The surface that this nanobody covered on its target, a DUF5335 family protein from Blastocatellia, spanned the side of a helix and the neighbouring strands and loops, mixing charged side chains with aromatic rings and prolines. All structures and binding effects were computed, not measured.

Target sequence: MTQKIQKADWADFFNRISQDFLDWETSVQVLGHDSGAQMLSEGLPFNGMTYDNKHGHNSMELNVGFGTDNHQTHNIDEPQEVAFEPNGRGPGGTLDIEDRSGNKTLVSFLHPMPMLVEYVKSEILTIG

Starting nanobody: QVQLQESGGGLVQAGGSLRLSCAASGRDISIYRMGWFRQAPGKEREFVAAISAAGGRTKYVDSVKGRFTISRDNSKNTVYLEMNSLKPEDTAVYYCGARDPSLFRGGNPDNMDYWGQGTQVTVSS

Residues were numbered sequentially along each chain, without an antibody numbering scheme. In the starting model, the binder's CDR1 met target Q19, W24, P91 and P112, its CDR2 lay over L22, D23 and P112, and its CDR3 ran along the helix bearing F13, R16 and D20. Each candidate was made from, and compared with, the reference: the best design so far, initially the starting nanobody.

## Candidate 1: F104->Y

The CDR3 change F104->Y was predicted to hurt binding. The phenylalanine had rested against target F13 and F84, whereas the tyrosine kept F13 but exchanged F84 for Q3 and I5. The added hydroxyl may have suited this aromatic patch poorly and shifted the ring. The change was discarded.

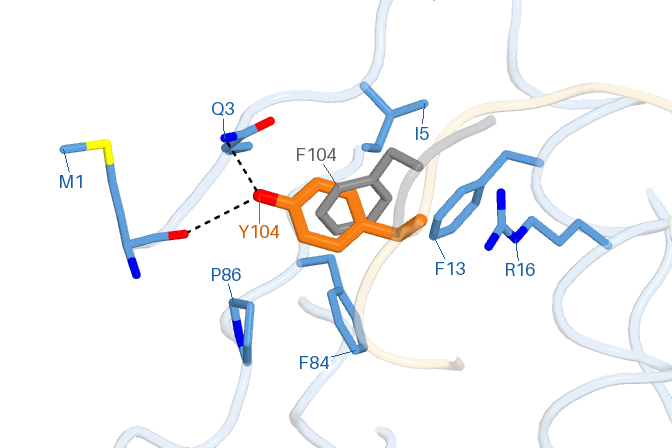
F104->Y, with the old side chain in gray, the new one in orange and target residues, including Q3, I5, F13 and F84, in blue. The close-ups each come from a single predicted structure, whose polar contacts are dashed; some don't hold up in repeat predictions, and the text doesn't count them.

## Candidate 2: A54->G

When A54->G was introduced into CDR2, predicted binding was greatly weakened. The alanine had only grazed target L22, D23, P112, M113 and P114, yet the variant could not be placed reliably on the target. Glycine may have made the loop too flexible.

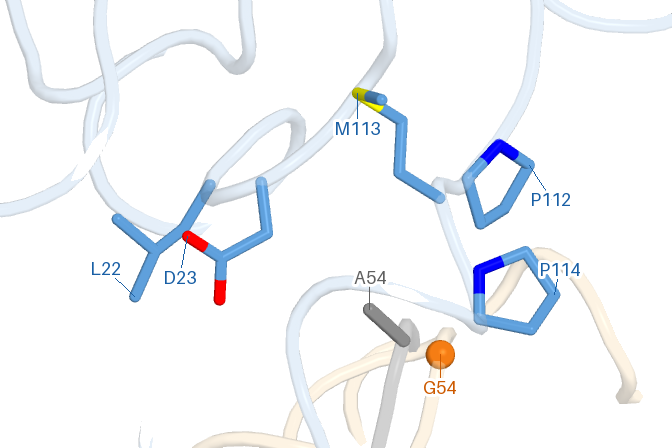
A54->G beside target L22, D23, P112, M113 and P114.

## Candidate 3: R99->K and L103->R

Once R99->K and L103->R were introduced into CDR3, the modelled interaction weakened sharply. Binder R99 had formed a salt bridge with target D20, and binder L103 a backbone hydrogen bond with target R16. No dependable arrangement emerged for the variant. Extra positive charge near R16, or lysine's shorter reach, could have been responsible.

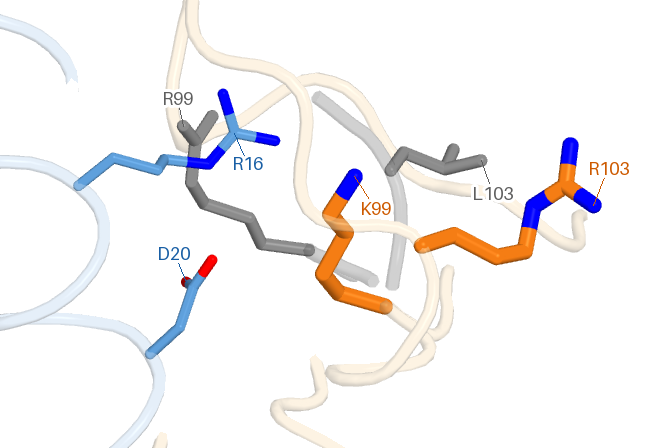
R99->K and L103->R with target R16 and D20.

## Candidate 4: R57->G and D100->E

Together, R57->G in CDR2 and D100->E in CDR3 were predicted to hurt binding severely. The arginine had lain against target L22 and formed a salt bridge with D23, while the aspartate had shared a backbone hydrogen bond with target R16. Glycine could not supply that salt bridge, but the variant's position was uncertain and neither change could be blamed alone.

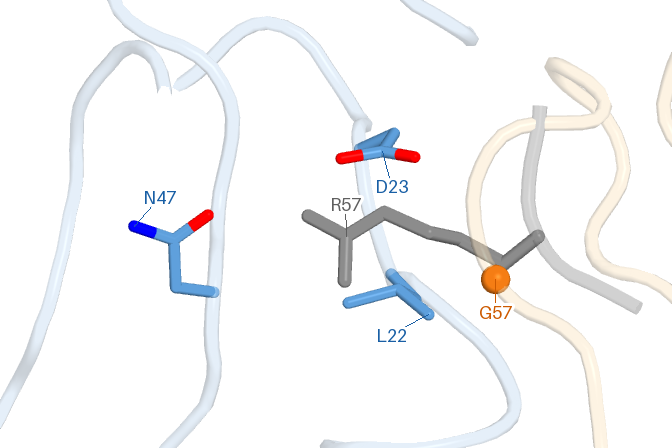
R57->G with target L22, D23 and N47.

## Candidate 5: P101->V and L103->I

When P101->V and L103->I entered CDR3, computed binding fell steeply. The proline had nestled against target F21 and W24, close to the backbone bond between binder L103 and target R16. Two residues branched near the backbone may have distorted this stretch, although no trustworthy complex was available to show it.

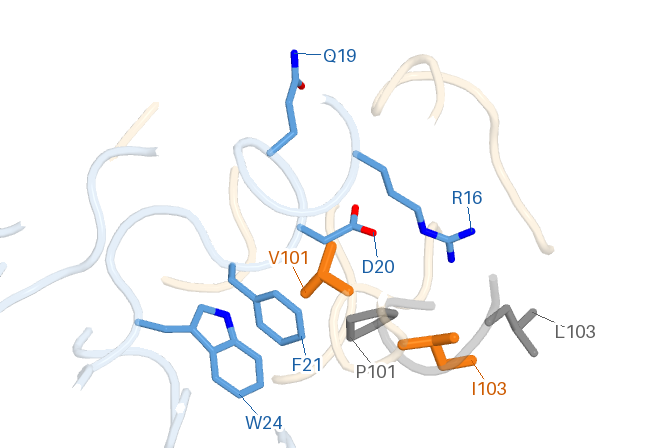
P101->V and L103->I laid onto the reference's pose, with target R16, F21 and W24.

## Candidate 6: P101->I

Once P101->I was introduced alone, the predicted interaction weakened greatly. Contact with target F21 and W24 gave way to an ill-defined complex. Hydrophobicity therefore seemed insufficient at this CDR3 position, where proline probably both fitted the aromatic rings and restrained the loop.

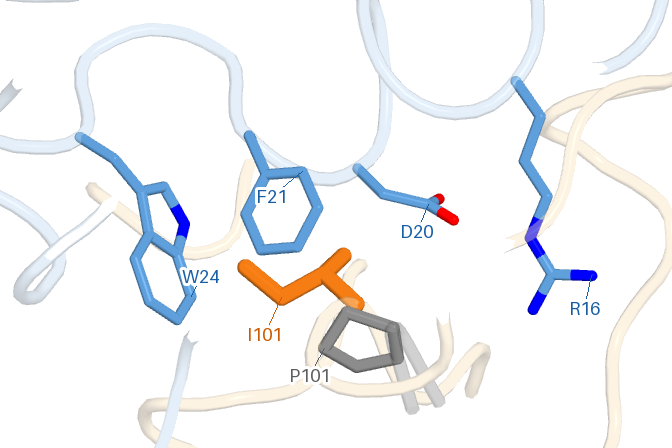
P101->I laid onto the reference's pose, with target R16, D20, F21 and W24.

## Candidate 7: A53->D and D113->T

The pairing of A53->D in CDR2 with D113->T in CDR3 was predicted to hurt binding badly. Binder A53 had sat against target P112, and binder D113 had brushed target R16; the variant had no reliable placement. A charge beside the nonpolar proline and the loss of an acid near the arginine were both plausible costs.

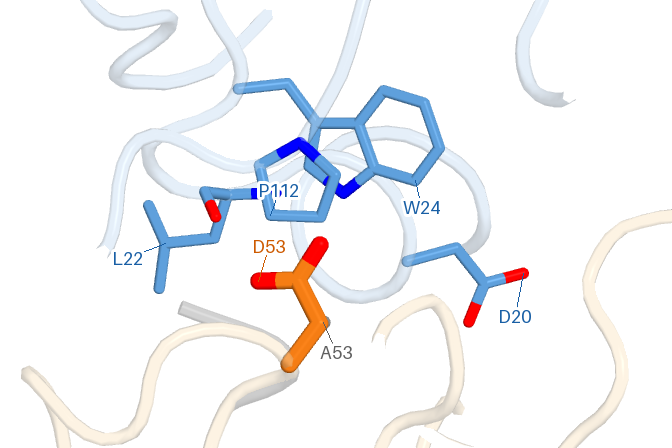
A53->D laid onto the reference's pose, with target D20, L22, W24 and P112.

## Candidate 8: A54->F

When A54->F was introduced into CDR2, modelled binding was much weaker. Alanine's light contacts around target L22, D23 and P112 had no clear counterpart, as the variant's position was unresolved. Since glycine had also fared poorly, this site appeared to need a side chain while offering little room for one.

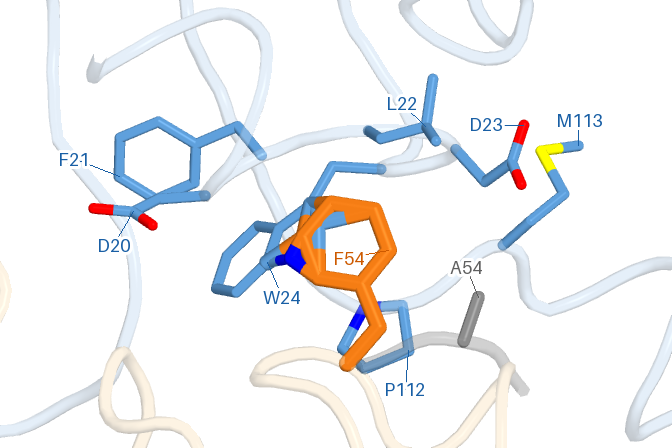
A54->F among target L22, D23, W24, P112 and M113.

## Candidate 9: P101->I and L103->I

Once P101->I and L103->I were combined in CDR3, the computed interaction weakened sharply. Neither the contacts with target F21 and W24 nor the backbone bond to R16 could be traced in the uncertain model. Replacing the proline had already been very costly alone, so this revealed little about binder position 103.

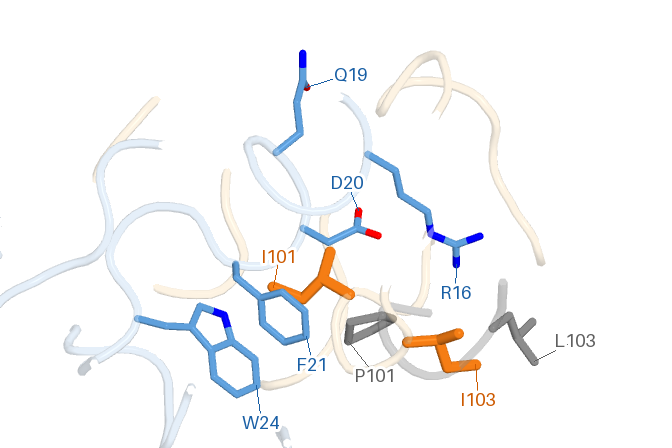
P101->I and L103->I laid onto the reference's pose, with target R16, F21 and W24.

## Candidate 10: G56->L

The CDR2 change G56->L was predicted to hurt binding. Glycine had made no consistent contact, whereas leucine reached target E118 and K121. The added contacts did not explain the decline, though a nonpolar side chain may have been a poor partner for two charged residues.

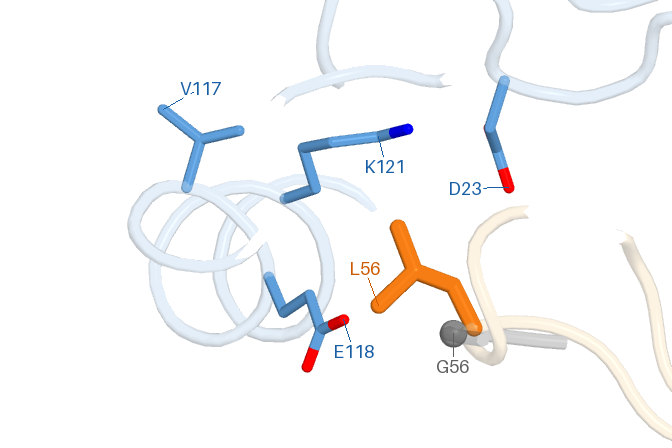
G56->L with target D23, V117, E118 and K121.

## Candidate 11: A53->Y

When A53->Y was introduced into CDR2, predicted binding dropped steeply. Alanine's methyl group had met target P112, but the tyrosine variant found no convincing position. The space there was probably too tight for an aromatic ring.

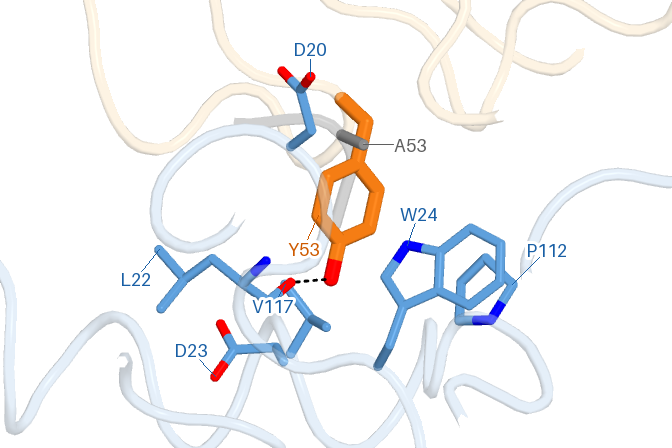
A53->Y among target L22, D23, W24 and P112.

## Candidate 12: R99->Y

Once R99->Y was introduced into CDR3, the modelled interaction weakened greatly. The arginine had paired with target D20 despite lying against the like-charged target R16, and the variant could not be located with confidence. The salt bridge was probably worth more than any relief from repulsion. The starting nanobody was still the reference.

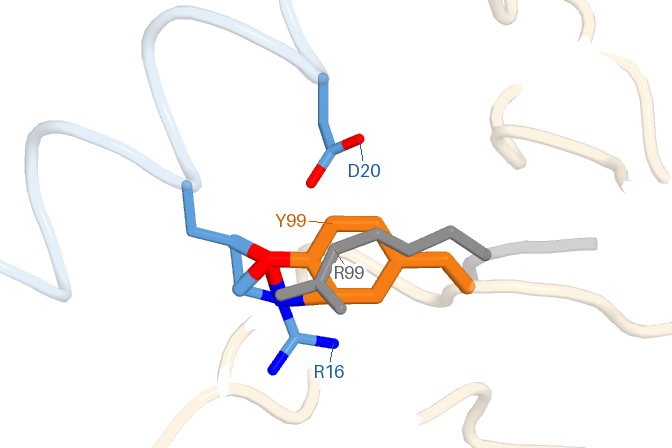
R99->Y with target R16 and D20.

## Candidate 13: I31->Y

The CDR1 change I31->Y was predicted to help binding. Tyrosine touched the same target residues as isoleucine, namely W24, P91 and P112, so new partners did not explain the gain. Its flat ring may have fitted more closely against the tryptophan and prolines, which commonly pair with aromatic side chains. This candidate became the reference.

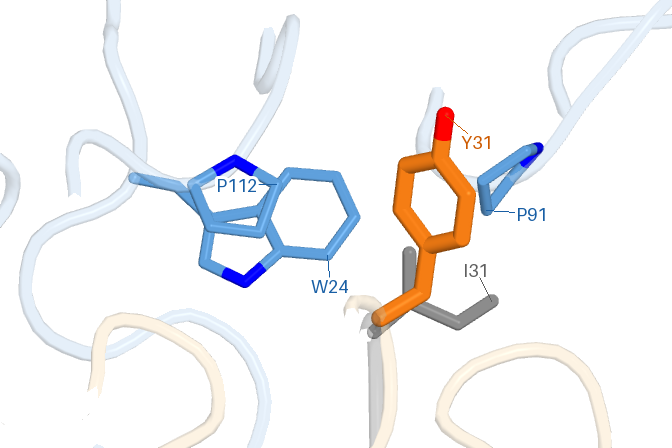
I31->Y with target W24, P91 and P112.

## Candidate 14: P101->V and P109->F

When P101->V and P109->F were introduced into CDR3 of the new reference, computed binding was severely weakened. Binder P101 had lain by target F21 and W24 in the starting model, and binder P109 touched target N15 in the reference. The variant's contacts could not be established. The result fitted a need for proline at position 101, although either change could have contributed.

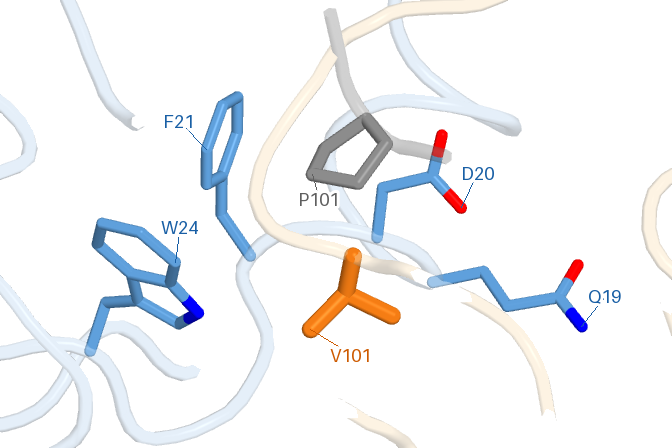
P101->V with target Q19, D20, F21 and W24.

## Candidate 15: A53->L and G106->A

Once A53->L in CDR2 and G106->A in CDR3 were introduced, the predicted interaction became far weaker. The original alanine had contacted target P112 and the glycine had skimmed target R16, but the variant gave no credible complex. Crowding at binder position 53 was again plausible, though the loss of glycine's backbone freedom could also have mattered.

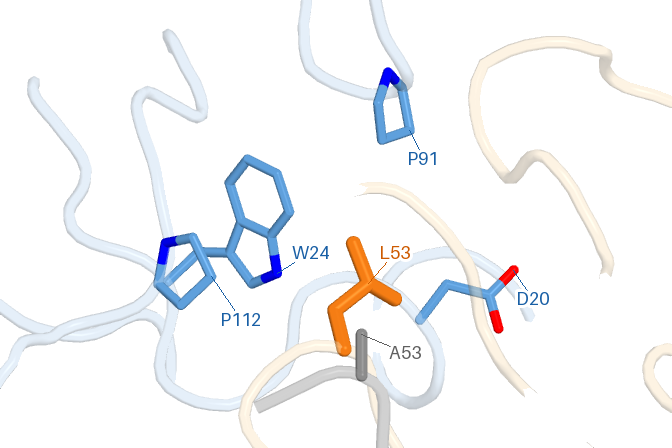
A53->L with target D20, W24, P91 and P112.

## Candidate 16: S102->L and N108->Q

Together, the CDR3 changes S102->L and N108->Q were predicted to help binding. Serine had lacked a stable partner, whereas leucine settled against target F84, P86 and G92. Binder position 108 made no lasting contact before or after. Elsewhere, binder F104 gained contact with target R16, and binder A53 eased away from target P112. Covering a nonpolar patch with leucine was the likeliest explanation, although neither change was tested alone. Both were carried into the new reference.

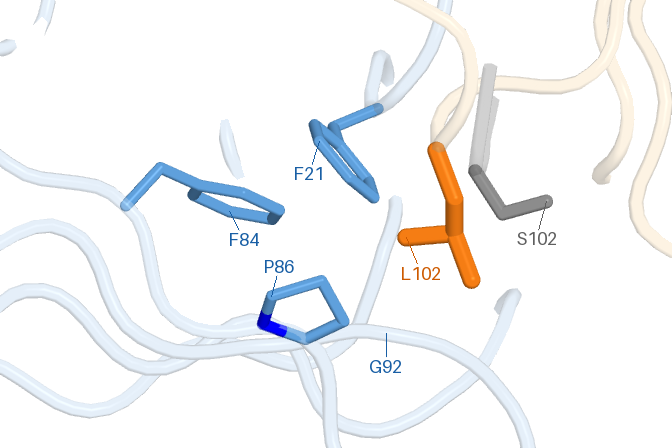
S102->L with target F21, F84, P86 and G92.

## Candidate 17: A53->Y

When A53->Y was introduced into this updated reference, modelled binding was greatly weakened. The CDR2 alanine now only brushed target W24 and P112, yet tyrosine again left the binder's placement in doubt. Light contact apparently did not mean spare room.

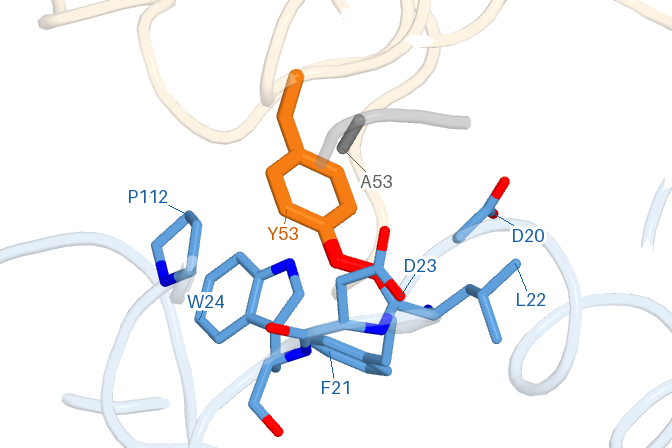
A53->Y among target F21, L22, W24 and P112.

## Candidate 18: L103->I

Once L103->I was introduced alone into CDR3, the predicted interaction weakened. Isoleucine preserved the backbone hydrogen bond to target R16, but binder D100 lost its own. Binder F104 also left target I5 and D9 and gained F84. Moving the side-chain branch nearer the backbone may have reshaped the loop, and the change was not kept.

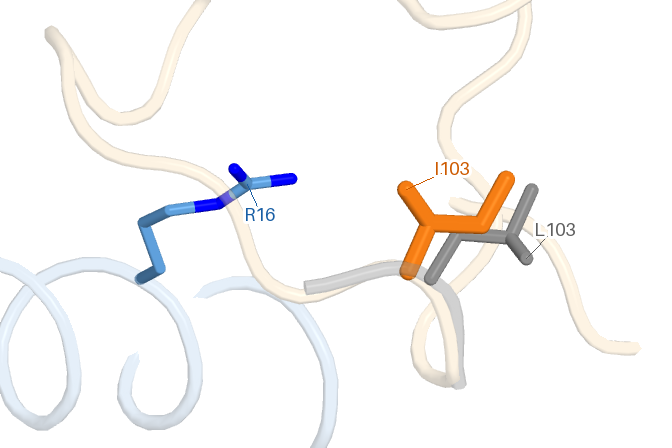
L103->I with target R16.

## The resulting interface

The best design overall was candidate 16, which carried I31->Y, S102->L and N108->Q. It was predicted to bind far better than the starting nanobody, and its interface was modelled with moderate confidence.

Final nanobody: QVQLQESGGGLVQAGGSLRLSCAASGRDISYYRMGWFRQAPGKEREFVAAISAAGGRTKYVDSVKGRFTISRDNSKNTVYLEMNSLKPEDTAVYYCGARDPLLFRGGQPDNMDYWGQGTQVTVSS

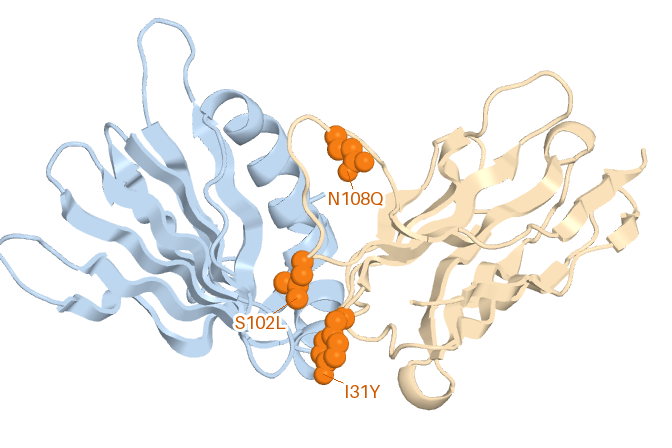
The whole final complex, with the target in pale blue, the binder in pale orange and the side chains that differ from the start as orange spheres.

The predictions favored a binder that combined polar anchors with well-fitted nonpolar contacts. Arginines at binder positions 57 and 99 formed salt bridges with target D23 and D20, respectively. Target R16 was held by backbone hydrogen bonds with binder D100 and L103 and a salt bridge with binder D113. Around these anchors, the favored binder offered tyrosine at 31 to target W24, P91 and P112, proline at 101 to D20 and F21, leucine at 102 to F84, P86 and G92, and phenylalanine at 104 to the surface around I5 and F13.

The predictions also favored keeping the binder's CDR2 compact, with alanines at 53 and 54 and glycine at 56. They argued against bulky residues at those positions, glycine at 54, isoleucine at 103, a hydroxyl on the ring at 104, and giving up either the proline at 101 or the arginines that faced the target's acidic residues.